# Design review of a minibinder against a DUF6922 protein

The starting design is a helical, 94-residue minibinder that sits on a largely helical face of its target, a DUF6922 domain-containing protein from Bacteroidota.

Target sequence: MELSAFIFWDTDYTKIDWQKKARYVLERVVMFGTANDWRTSLKYYGKEKILSELQQSKILDAKCVSFLSCIFNVPKEDFRCYTNNQSENIHWNF

Starting design: NNEREILKQSLKDLAQASFEIKNFEIYKEFQKGKPDLKKIKKDAKKFLKELKKELEDVTKENGFELDEELEKLIDKLVSIVDENIKEGIKELSN

Binder helix 1 supplies most of the interface. Its Phe24 and Tyr27 lie against target Val30 and Phe67, while its Lys28 and Gln31 hydrogen-bond to the target backbone around Met31. Helix 3 reaches target Lys63 and Lys76. All structures and binding effects here are computed, not measured.

1. Y27W replaces a binder tyrosine that hydrogen-bonds to the backbone of target Val30 and rests against Val30, Lys63, Cys64 and Phe67. The mutation is predicted to weaken binding. The variant cannot be placed reliably, so its contacts are unknown, but the larger indole may fit poorly where the hydroxyl meets the backbone.

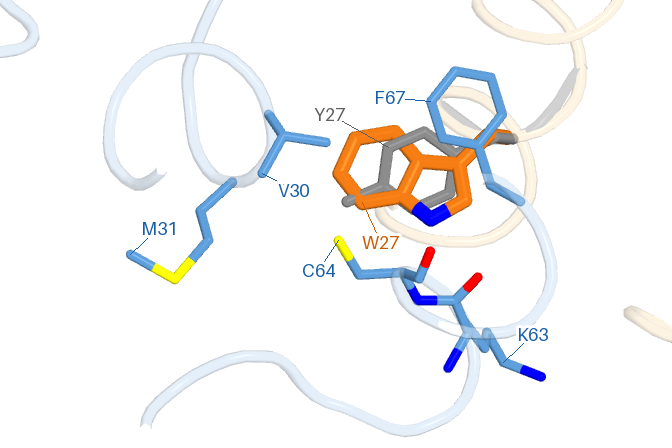
Y27W overlaid on the earlier pose, with the old side chain gray, the new one orange and target residues, including Val30 and Phe67, blue. The close-ups each come from a single predicted structure, whose polar contacts are dashed; a bond that most other predictions lack is treated as absent in the text.

2. K28T shortens a binder lysine that hydrogen-bonds to the target backbone at Val30, Met31 and Gly33. Predicted binding weakens, and no dependable pose emerges. Threonine is probably too short to reach those carbonyls.

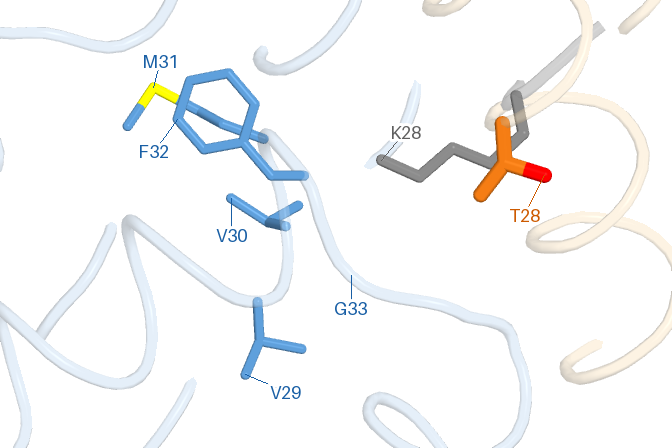
K28T beside target Val30, Met31 and Gly33.

3. E20Q neutralizes a binder glutamate that touches target Ile71 and forms a salt bridge with Lys47. It is predicted to weaken binding, so the start remains the current lead. The pose is uncertain, though losing the charge pair is a plausible cause.

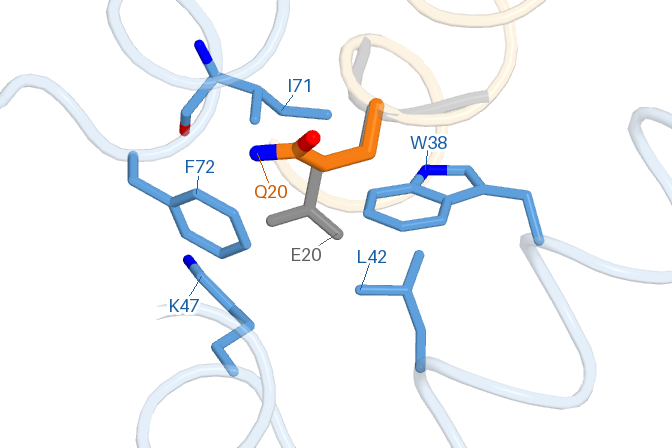
E20Q overlaid on the earlier pose, near target Lys47 and Ile71.

4. G88L adds a side chain in binder helix 3, where glycine only grazes target Cys70. The mutation is predicted to strengthen binding greatly, and this variant becomes the current lead. Leu88 lies against target Phe67 and Cys70, probably filling a hydrophobic gap. Helix 1 contacts also shift: binder Glu20 loses its salt bridge and trades target Ile71 for Leu42.

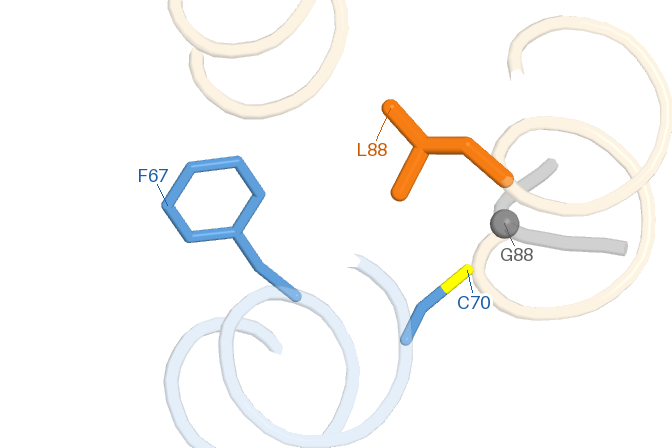
G88L beside target Phe67 and Cys70.

5. K28Y and L92Y replace the binder lysine bonded to the backbone of target Val30 and Met31, and a leucine whose backbone bonds to target Lys63. Together they are predicted to weaken binding sharply, with no trustworthy pose. Tyrosine probably cannot reproduce lysine's bonding, although either mutation could be responsible.

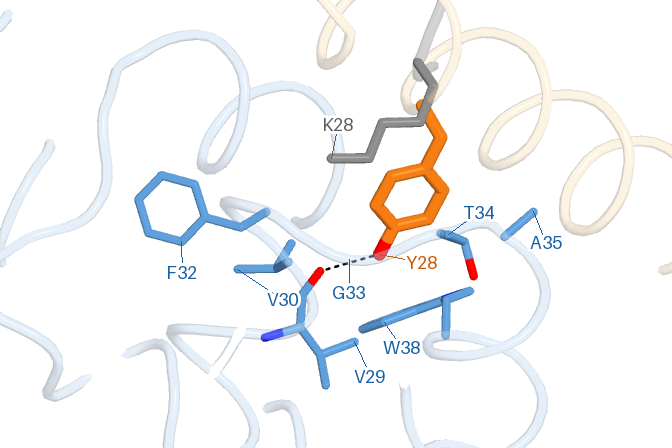
K28Y near target Val30, Gly33 and Trp38.

6. F24I and F30K remove two binder rings. Phe24 nestles among target Val30, Gly33, Thr34, Ala35, Trp38 and Phe67, whereas Phe30 just brushes target Lys63. Much weaker binding is predicted, and the binder's placement is unresolved. The extensive packing of Phe24 makes its loss the likelier cause, but the effects are not separated.

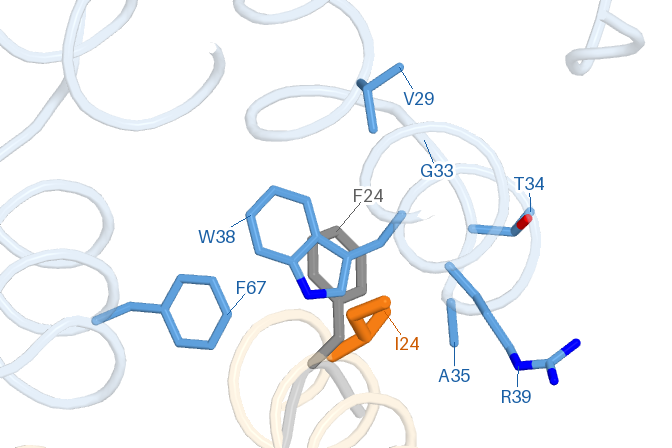
F24I overlaid on the earlier pose, near target Ala35, Trp38 and Phe67.

7. Y27H puts a smaller ring where the binder tyrosine bonds to the backbone of target Val30 and contacts Lys63, Cys64 and Phe67. This is predicted to weaken binding greatly. No reliable pose results, but histidine plausibly falls short of the backbone and covers less hydrophobic surface. With tryptophan also disfavored, aromaticity alone seems insufficient.

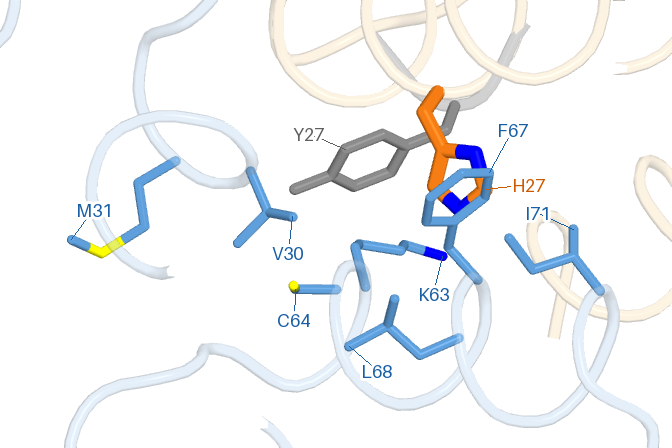
Y27H overlaid on the earlier pose, near target Val30, Cys64 and Phe67.

8. N23G and E91T alter a binder asparagine touching target Ile71 and a glutamate that hydrogen-bonds to target Ser66 and pairs with Lys76. The combination is predicted to strengthen binding, and both mutations enter the current lead. Thr91 hydrogen-bonds to target Ser66 and Lys76, while Gly23 skims Phe67. Binder Gln16 and Phe19 now engage target Ile71, and the backbone of binder Glu20 bonds to target Trp38. Helix 1 may seat better, though neither mutation can be credited alone.

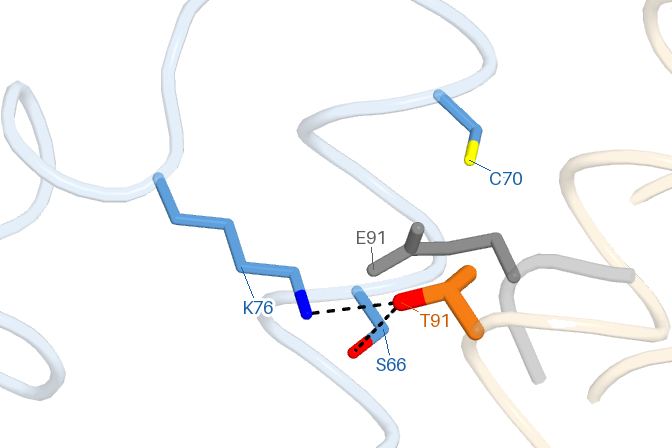
E91T beside target Ser66, Cys70 and Lys76.

9. K28V, Q31F and L88Q replace two binder side chains that bond to the target backbone around Met31, plus the leucine on target Phe67 and Cys70. Predicted binding falls steeply, leaving no credible pose. Removing hydrogen-bond donors from one site while making a hydrophobic site polar probably harms both.

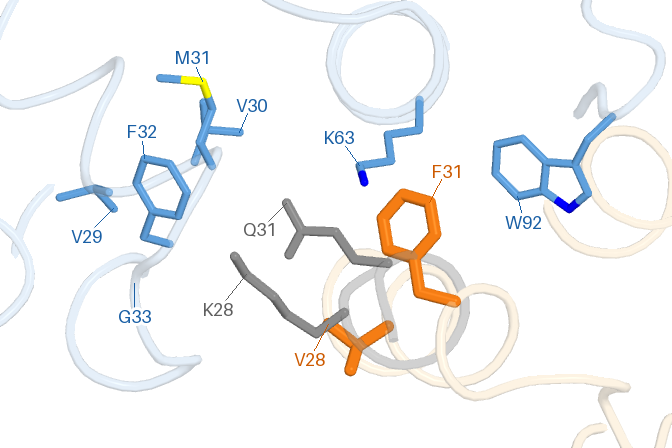
K28V and Q31F near target Val30, Met31 and Gly33.

10. E25H and K28R change a binder glutamate that scarcely reaches target Ala35 and the lysine bonded to the backbone of target Val30, Met31 and Gly33. Predicted binding is essentially unchanged, and the current lead stays. His25 rests on target Ala35, and Arg28 keeps the lysine's bonds while adding one to target Val29 and touching Phe32. Binder Gln31 loses its hydrogen bond and Phe24 its contact with target Val30, perhaps offsetting those gains. A long, positive donor appears to suit position 28.

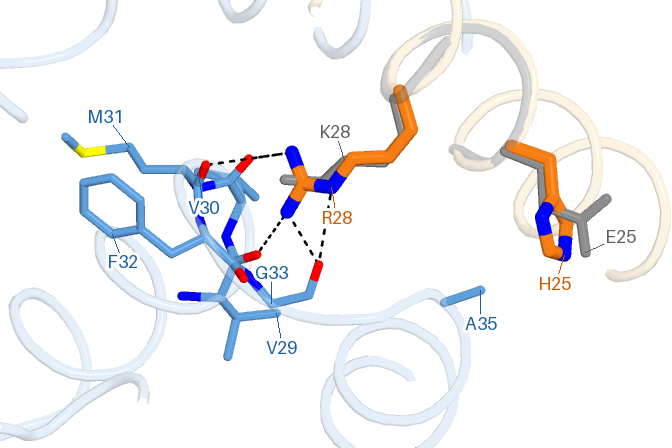
K28R and E25H near target Val29, Met31, Phe32 and Ala35.

11. F24Y, K28T and L92E alter the binder ring beside target Trp38 and Phe67, the backbone-binding lysine, and a leucine against target Lys63. The set is predicted to weaken binding severely, and its contacts cannot be established. K28T is already unfavorable alone, and an added hydroxyl in the snug Phe24 site may compound the loss.

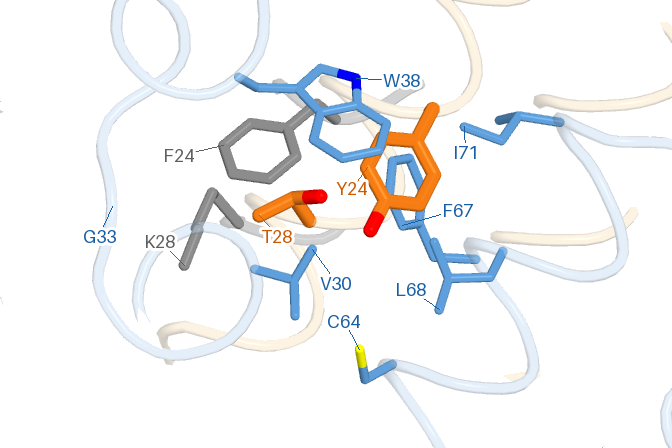
F24Y and K28T overlaid on the earlier pose, near target Val30, Gly33, Trp38 and Phe67.

12. A17F, S18E and T91Q change two binder residues without lasting target contacts and the threonine bonded to target Ser66 and Lys76. Stronger binding is predicted, and all three join the current lead. Phe17 covers target Leu42 and Lys43, while Glu18 only brushes Arg39. Gln91 keeps the bond to target Lys76 and contacts Cys70 instead of Ser66. The extra packing probably helps, but each mutation's share is unknown.

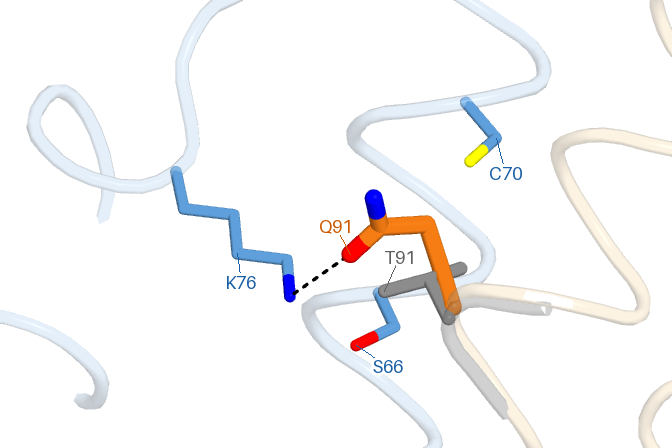
T91Q beside target Ser66, Cys70 and Lys76.

13. E20Q is now made where the binder glutamate lies against target Ile71 and Phe72 and bonds through its backbone to Trp38. Predicted binding holds steady, so the mutation is not kept. Gln20 retains those contacts and bonds to the backbone of target Ile71, as binder Gln16 loses its own bond there. Unlike in variant 3, there is no salt bridge to lose, which may explain the difference.

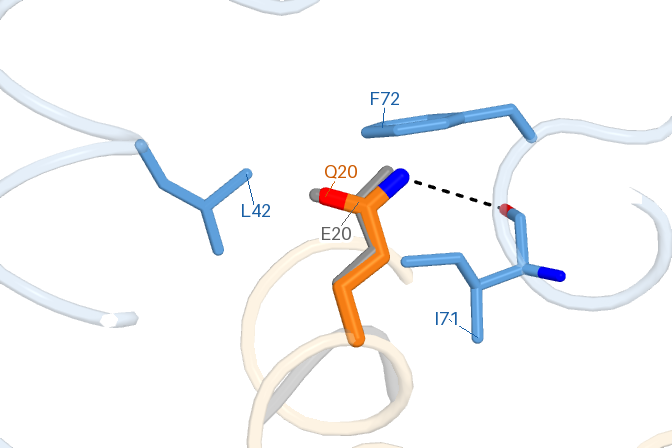
E20Q beside target Leu42, Ile71 and Phe72.

14. F30I and L88Q replace the binder ring touching target Lys63 and the leucine on target Phe67 and Cys70. The pair is predicted to weaken binding greatly. Ile30 hardly reaches target Lys63, Gln88 keeps Cys70 but loses Phe67, and binder Gln31 loses its hydrogen bond. Uncovering Phe67 is a likely cause, consistent with variant 4, although F30I may contribute.

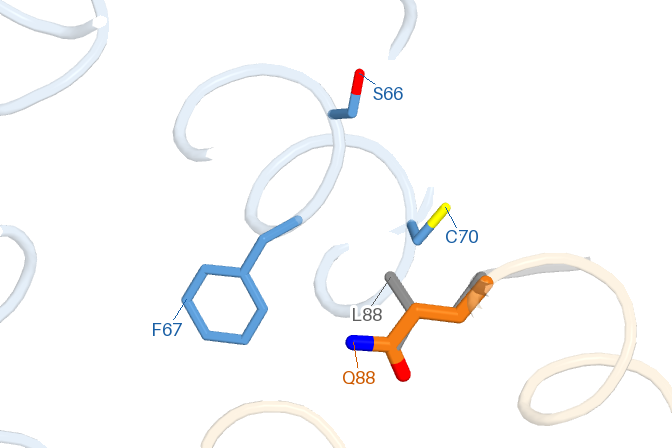
L88Q beside target Ser66, Phe67 and Cys70.

15. L88M puts a more flexible side chain in place of the binder leucine on target Phe67 and Cys70. Binding is predicted to stay about the same, and leucine is retained. Met88 touches both residues, suggesting that hydrophobic reach matters more than leucine's exact shape.

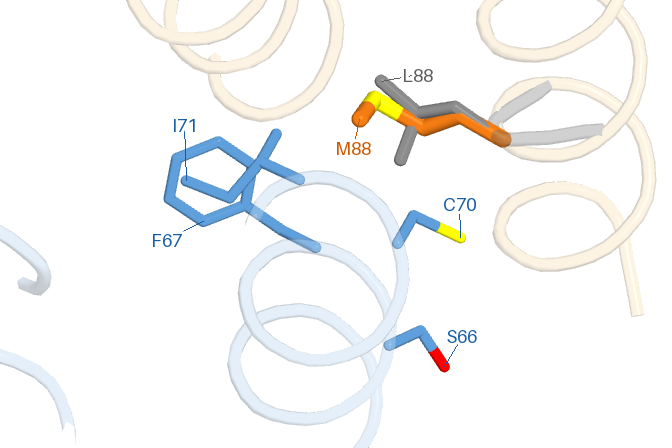
L88M beside target Phe67, Cys70 and Ile71.

16. F19S, Y27V and L88I replace the binder ring on target Ile71, the tyrosine bonded to target Val30, and the leucine on target Phe67 and Cys70. A large loss of binding is predicted, with no settled pose. Removing Tyr27 is a reasonable suspect given variants 1 and 7, but the other mutations are not tested separately.

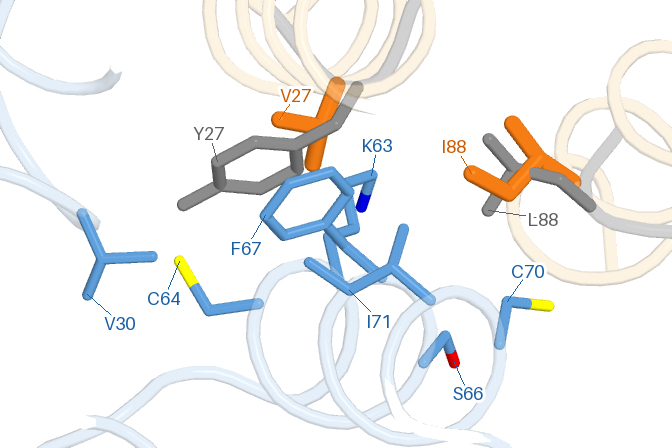
Y27V and L88I near target Val30, Phe67 and Cys70.

The best design overall is variant 12, which carries A17F, S18E, N23G, G88L and E91Q relative to the start. Its interface is modelled with confidence, and it is predicted to bind far more strongly than the starting design.

Final design: NNEREILKQSLKDLAQFEFEIKGFEIYKEFQKGKPDLKKIKKDAKKFLKELKKELEDVTKENGFELDEELEKLIDKLVSIVDENIKELIKQLSN

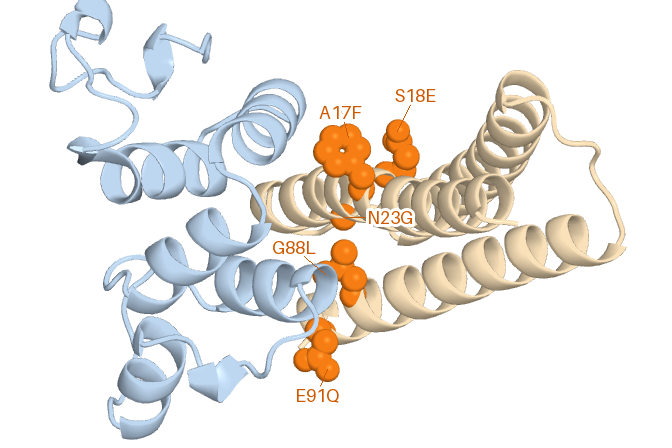
The final complex, with the target pale blue, the binder pale orange and side chains that differ from the start as orange spheres.

The predictions favor a binder that surrounds target Phe67 from two helices, with phenylalanine at 24, tyrosine at 27, and leucine or methionine at 88. Beside this core, they favor a long, positive donor at binder position 28, lysine or arginine, to reach the target backbone from Val30 to Gly33, with binder Gln31 bonding nearby.

At the binder's edges, the models support Phe17 against target Leu42 and Lys43, glycine at 23, and a neutral hydrogen-bonding residue at 91 facing target Lys76, though this evidence comes from combined mutations. Binder position 20 accepts glutamine in a design that lacks the salt bridge to target Lys47. The predictions argue against replacing Tyr27, even with another ring, shortening Lys28, or leaving position 88 bare. Less directly, they also discourage altering Phe24 or making position 88 polar.